Researcher: How does a binder cover a surface where hydrophobic side chains lie between acidic patches and scattered positive charges? That is the problem posed here by a HicB-family antitoxin.

The target sequence is: MKNLEYYLNLPYEIIIKKLSDEDGGGYFARYKDFPYIMGDGDTQIQALEDAKEAFKCAISLMLEKGDYIKEPLNEESKVRINITLPKSLVEAIDQVSNNRSKFLADVAFRALR

The starting minibinder, 92 residues long, is: GRFRLREERRRVAEGMPDEEARRLFEELMELVERGDYEEAMEVFKRLVEHFKDEMEEDLRRLNEAIAEDEDPRTVEVGAKALLYFLAELLAR

Co-folded model of the target and the binder:
Amino acid sequence: MKNLEYYLNLPYEIIIKKLSDEDGGGYFARYKDFPYIMGDGDTQIQALEDAKEAFKCAISLMLEKGDYIKEPLNEESKVRINITLPKSLVEAIDQVSNNRSKFLADVAFRALR
Amino acid sequence: GRFRLREERRRVAEGMPDEEARRLFEELMELVERGDYEEAMEVFKRLVEHFKDEMEEDLRRLNEAIAEDEDPRTVEVGAKALLYFLAELLAR
């Protein structure tokens, strides 16, 4: 099925920022679709490589556990739809998420895998 | 990679809901920065447990996988993920 090499070659977006001296200087990099996957370094390239090593680690662990791995959907447009859901379900979603659409999309992709 | 973001780390520590959470967070950041990954993993597990009910499912699953991993160096990934999560949680 999909392996580590597959995910390493997907077009995930990485955001790179220069850090202030108060934050220790250098550069910070993180994945847009996995904002908790990040790296830092003295140069932009070092920060990028650090973030990519963290990405490899995280993806490897997700594959080992059989967890859902979000693929980059930056080229796909979002479609607005109107749906009706049980009130109690919506309230439960709000208790664990601050973005209903993201929560529902993530769950649906996990189920359709 | 070096573990930076000193101002963000300070803000998160100052916003912690209790002294135990603050102590665990500060200890984790220092241990990872020093490269004391085995000790960091033990502190990481306790901090994850402290906030497990507040985490989104994807992040919780990743942190649980890190805690079960035989390579304690993976805790650096987990510590950065927790920093992000806590910064977002405490800003709400």

Modeller: It has to bury nonpolar groups while leaving charges with partners or water. In the starting design, the N-terminal loop lies by target Asp23 and Asp40, while helices 4 and 5 cover target Tyr36, Met38 and the helix bearing Ala58 and Leu61. All structures and binding effects discussed here are computed predictions, not measurements.

Researcher: Each round builds on the best design so far, the parent sequence. What does L5I+A81W do?

Modeller: The pair is computed to be unfavorable. Binder Leu5 rests against target Leu19 and Phe28 and makes a backbone hydrogen bond with Asp23; isoleucine loses all of these. In helix 5, Trp81 adds contacts with target Ile37 and Ala58 and a bond to the Tyr36 backbone. The loop's losses may outweigh those gains, but neither substitution is tested alone.

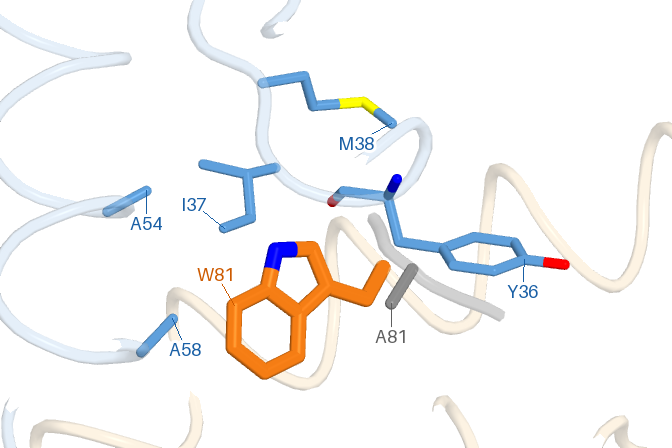
A81W near target Tyr36, Ile37 and Ala58, with the old side chain gray, the new one orange and target residues blue. Dashes in these pictures mark polar contacts in a single prediction; the text goes by what most predictions agree on, which may be fewer bonds.

Researcher: What about L62P, in helix 4?

Modeller: It is predicted to bind far more weakly. Binder Leu62 sits against target Tyr36 and Ala58, and the variant has no reliable placement. Proline probably both removes that packing and disrupts the helix.

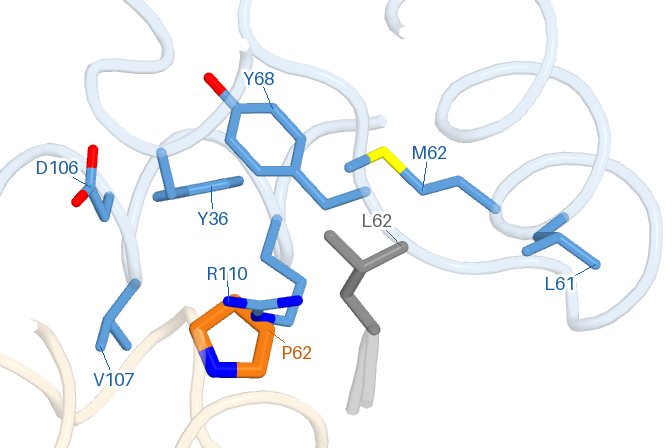
L62P laid onto the parent's pose, near target Tyr36, Leu61 and Met62.

Researcher: And D58E+A65Y, in the same helix?

Modeller: This is computed to be favorable and becomes the parent sequence. Binder Asp58 pairs with target Arg110, whereas the longer Glu58 pairs with target Lys70 and both touches and hydrogen-bonds to Tyr36. Binder Ala65 meets only target Lys65; tyrosine also reaches Leu61, Met62 and Asp67, hydrogen-bonding to the last. Either substitution, or both, could supply the gain.

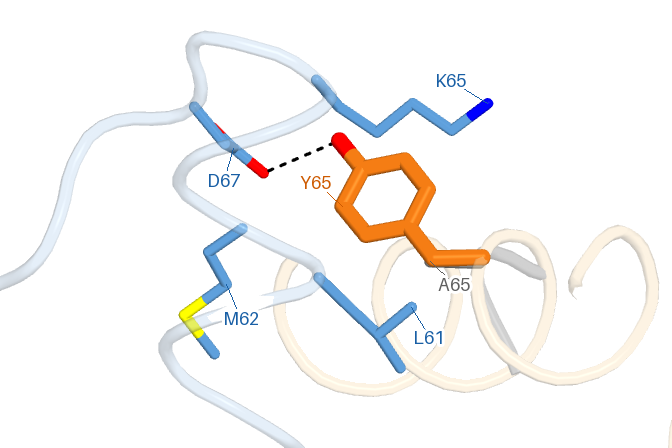
A65Y with target Leu61, Met62, Lys65 and Asp67.

Researcher: How does E7Q fare in helix 1?

Modeller: Predicted binding is about unchanged, so the parent sequence stays. Glutamine removes a negative charge near target Glu22 and lies against Glu22 and Asp23, but the backbone hydrogen bond to Asp23 disappears. The effects may cancel.

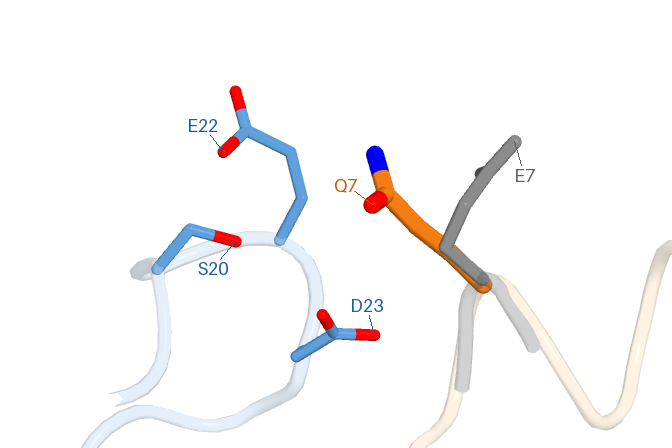
E7Q beside target Ser20, Glu22 and Asp23.

Researcher: What happens with Y65E?

Modeller: It is computed to be strongly unfavorable, with no dependable bound arrangement. Glutamate gives up the ring covering target Leu61 and Met62 and would bring negative charge near target Asp67. Both plausibly hurt.

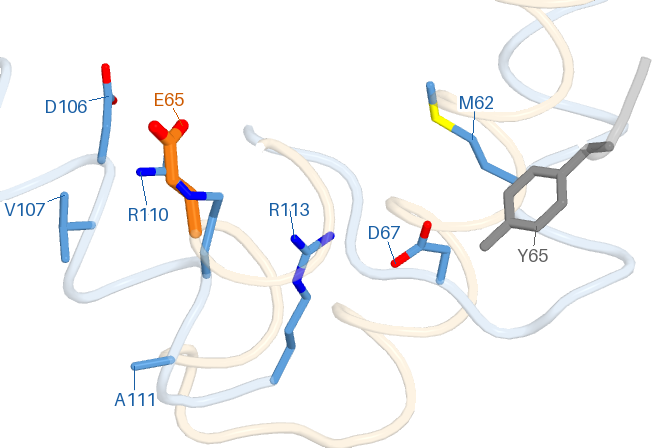
Y65E superimposed on the parent's pose, with target Met62, Asp67 and Arg110.

Researcher: And K80L, in helix 5?

Modeller: That variant is predicted to bind much more weakly. Binder Lys80 lies along target Met38 and forms a salt bridge with Asp50. Leucine offers hydrocarbon but no charge, so the missing bridge is a likely cause, though the variant's position is too uncertain to show its contacts.

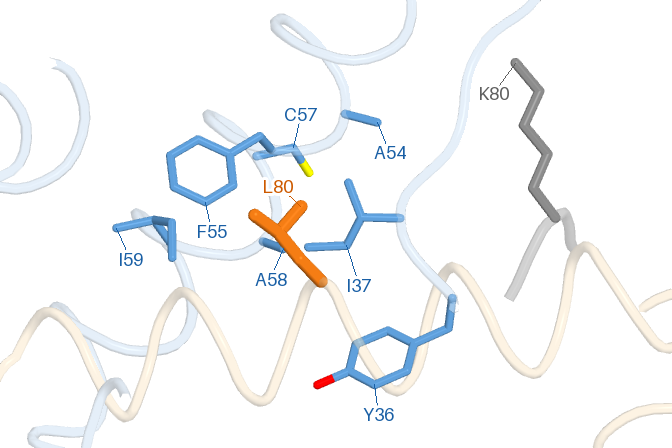
K80L overlaid on the parent's pose, near target Tyr36, Ala54 and Cys57.

Researcher: What does the combination E8D+K80L give?

Modeller: It too is computed to be strongly unfavorable, without a trustworthy pose. Binder Glu8, in helix 1, only grazes target Asp23. Since K80L alone produces a large loss, this round says little about shortening Glu8.

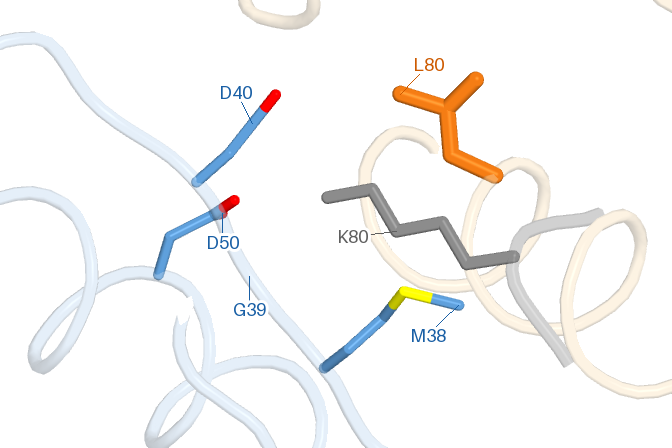
K80L in the double variant, laid onto the parent's pose near target Met38 and Asp50.

Researcher: What about D69L, in the loop after helix 4?

Modeller: The design is predicted to bind more weakly. Leucine keeps the contact with target Leu61 and removes a like charge near Glu64. Elsewhere, however, binder Glu58 loses target Tyr36, which binder Glu56 and Phe85 now meet. Aspartate may help shape the loop and so position the neighboring helices.

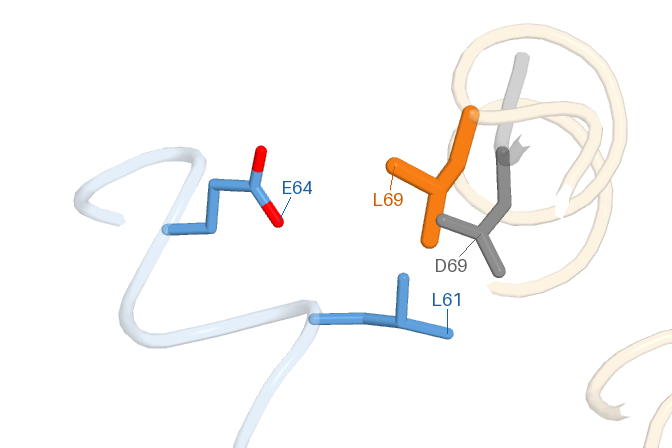
D69L beside target Leu61 and Glu64.

Researcher: And L89Q, toward the end of helix 5?

Modeller: It is computed to be favorable and joins the parent sequence. Neither leucine nor glutamine makes a persistent contact with the target, so the contacts do not explain the gain.

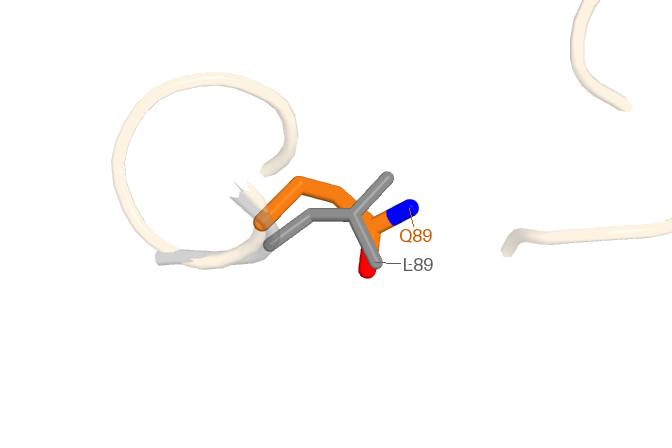
L89Q, with no target residue near enough to draw.

Researcher: How does G1S+Y65A compare?

Modeller: It is predicted to bind far more weakly, and cannot be placed with confidence. Binder Gly1 only brushes target Asp40, while Tyr65 covers target Leu61 and Lys65 and hydrogen-bonds to Asp67. Losing the tyrosine seems the likelier cause, but this round cannot separate the two.

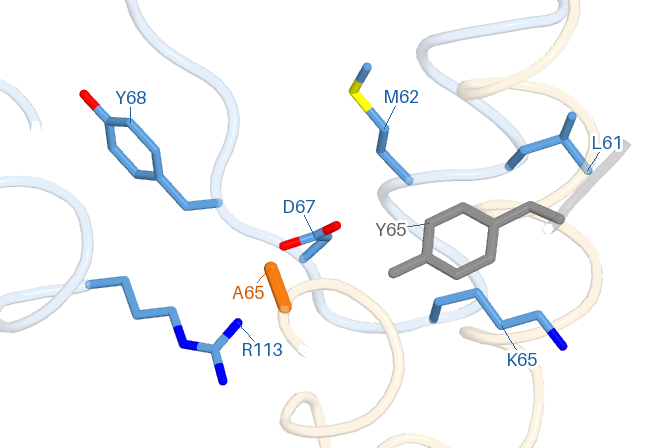
Y65A in the double variant, overlaid on the parent's pose near target Leu61, Lys65 and Asp67.

Researcher: What does R6G do at the start of helix 1?

Modeller: It is computed to be strongly unfavorable. Binder Arg6 hardly meets target Glu22 and Asp23, and glycine makes no lasting contact. Yet binder Arg4 and Leu5 lose their backbone hydrogen bonds to target Asp40 and Asp23, and binder Glu58 loses its bond to target Tyr36. The damage appears indirect.

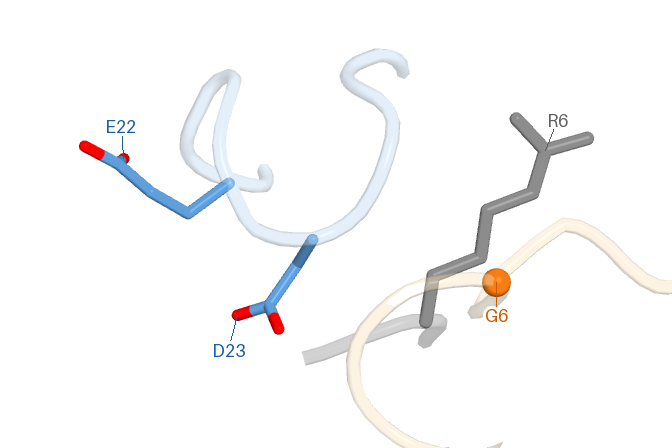
R6G near target Glu22 and Asp23.

Researcher: And R6A?

Modeller: Alanine is also predicted to bind much more weakly. It touches target Asp23, but the same bonds from binder Leu5 and Glu58 vanish. Because alanine suits helices, glycine's flexibility cannot explain both results. Arginine's positive charge may help hold this segment beside the acidic target patch.

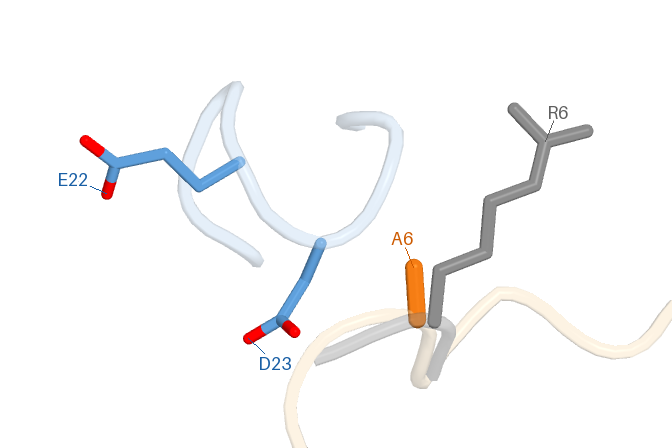
R6A near target Glu22 and Asp23.

Researcher: What about R4S, in the N-terminal loop?

Modeller: That substitution is computed to be unfavorable. Binder Arg4 lies across target Leu19, Asp40 and Gly41 and forms a salt bridge with Asp42. Serine keeps only the backbone bond to target Asp40. Binder Leu5 and Glu7 also lose their bonds to target Asp23, although binder Arg11 gains a salt bridge there. The long cationic side chain probably anchors the loop.

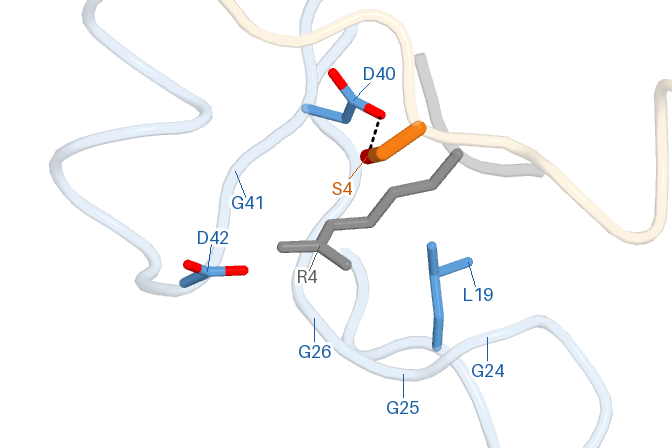
R4S with target Leu19, Asp40, Gly41 and Asp42.

Researcher: How does G1K fare?

Modeller: It is predicted to bind more weakly. Lysine replaces glycine's glancing contact with target Asp40 with a salt bridge to target Asp50. That looks helpful, so the contacts leave this loss unexplained.

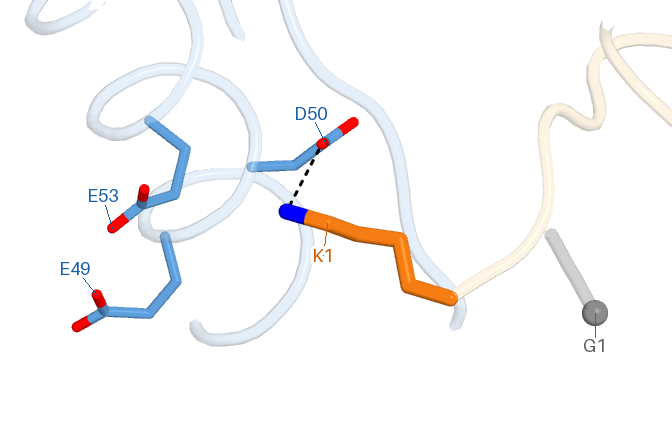
G1K near target Glu49, Asp50 and Glu53, with the old binder laid onto the new pose.

Researcher: And Y84E, in helix 5?

Modeller: It is computed to be strongly unfavorable, and no reliable complex emerges. Binder Tyr84 rests against target Arg30, Pro35 and Tyr36. A carboxylate is costly to remove from water and probably makes a poor partner for the proline and tyrosine rings.

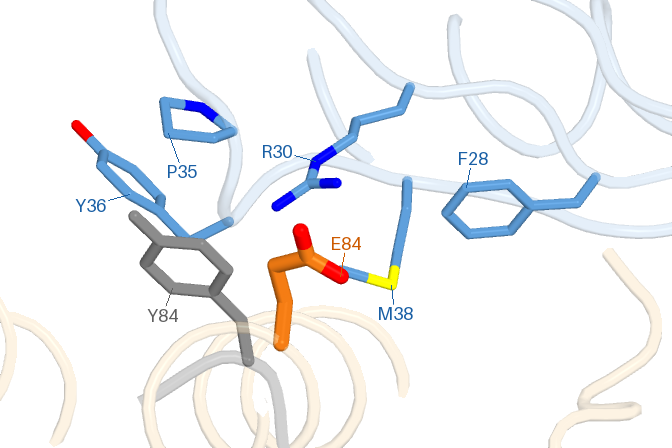
Y84E laid onto the parent's pose, near target Arg30, Pro35 and Tyr36.

Researcher: What does T74S do, earlier in that helix?

Modeller: The variant is predicted to bind more tightly and becomes the parent sequence. Binder Thr74 sits against target Cys57, whereas serine, a methyl group smaller, only skims it. Less bulk may let the helix settle better, but the contacts alone do not explain the improvement.

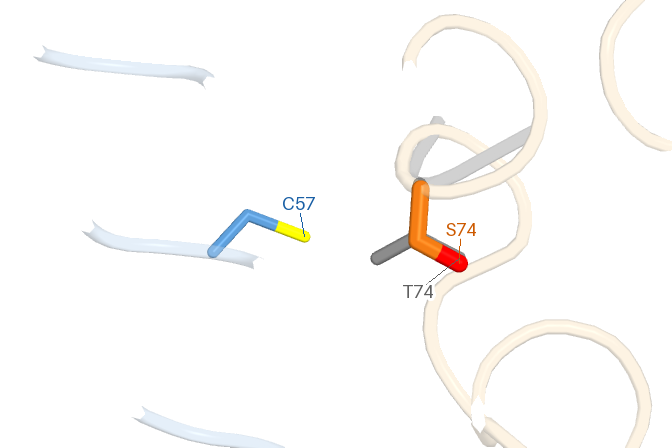
T74S beside target Cys57.

Researcher: What about Y65A on its own?

Modeller: It is computed to be strongly unfavorable, leaving the binder's placement uncertain. Alanine cannot reproduce tyrosine's spread over target Leu61, Met62 and Lys65 or its hydrogen bond to Asp67. With alanine and glutamate both faring badly, the common cause is probably the missing tyrosine, whatever charge repulsion adds.

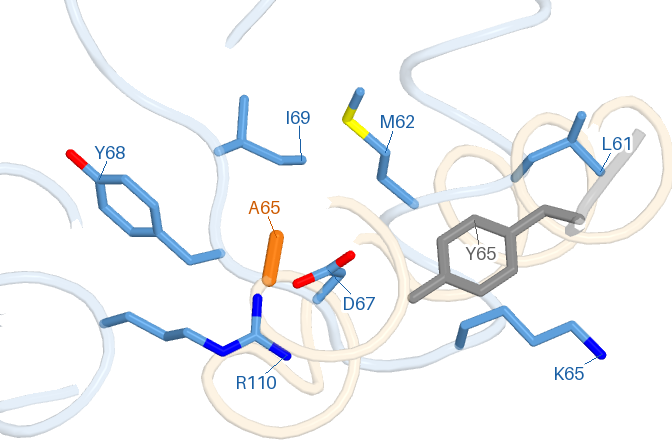
Y65A superimposed on the parent's pose, with target Leu61, Met62, Lys65 and Asp67.

Researcher: And Y84A?

Modeller: It is predicted to bind more weakly. Alanine still touches target Tyr36 and picks up Met38, but loses Pro35. Farther away, binder Arg2 and Phe3 lose backbone bonds to target Asp40. The penalty is milder than with glutamate, suggesting that this patch prefers a ring and tolerates a small nonpolar group better than an acid.

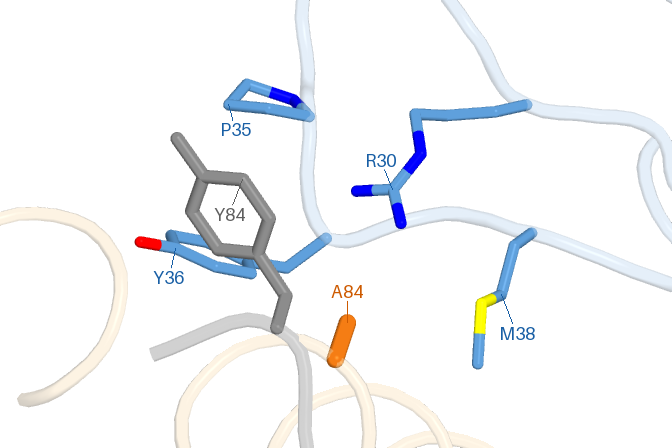
Y84A with target Arg30, Pro35, Tyr36 and Met38.

Researcher: Which design comes out best overall?

Modeller: The one carrying D58E+A65Y+T74S+L89Q, which is predicted to bind far more tightly than the start, with a confidently modelled interface.

Its sequence is: GRFRLREERRRVAEGMPDEEARRLFEELMELVERGDYEEAMEVFKRLVEHFKDEMEEELRRLNEYIAEDEDPRSVEVGAKALLYFLAEQLAR

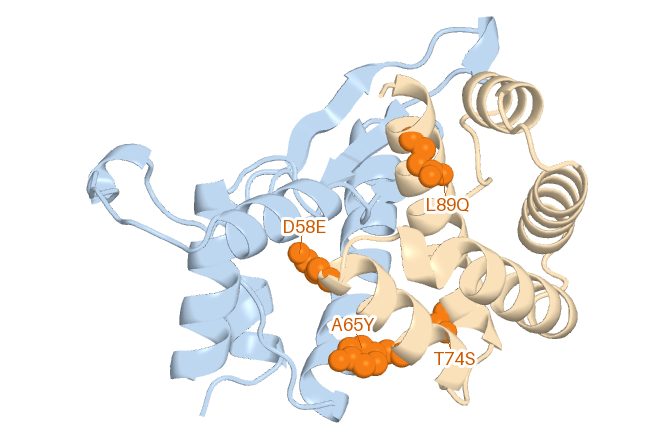
The whole final complex, with the target pale blue, the binder pale orange and side chains that differ from the start as orange spheres.

Researcher: So what does this target want from a binder?

Modeller: The predictions favor a nonpolar center edged with matched charges. On helix 4, that means leucine at 62 against target Tyr36 and Ala58, and tyrosine at 65 to cover target Leu61 and Met62 and bond to Asp67. Binder Glu58 reaches target Tyr36 and Lys70, though its separate contribution is unknown. On helix 5, they favor lysine at 80 for target Met38 and Asp50, tyrosine at 84 over target Pro35 and Tyr36, a small serine at 74, and glutamine at 89, away from the interface.

At the N-terminus, the favored arrangement has arginines at 4 and 6 beside the target's acids, leucine at 5 against target Leu19 and Phe28, and backbone bonds to target Asp40 and Asp23. The predictions argue against proline at binder position 62, alanine or glutamate in place of either interface tyrosine, leucine at 69 or 80, lysine at 1, and trimming either of those arginines, even the one that scarcely contacts the target.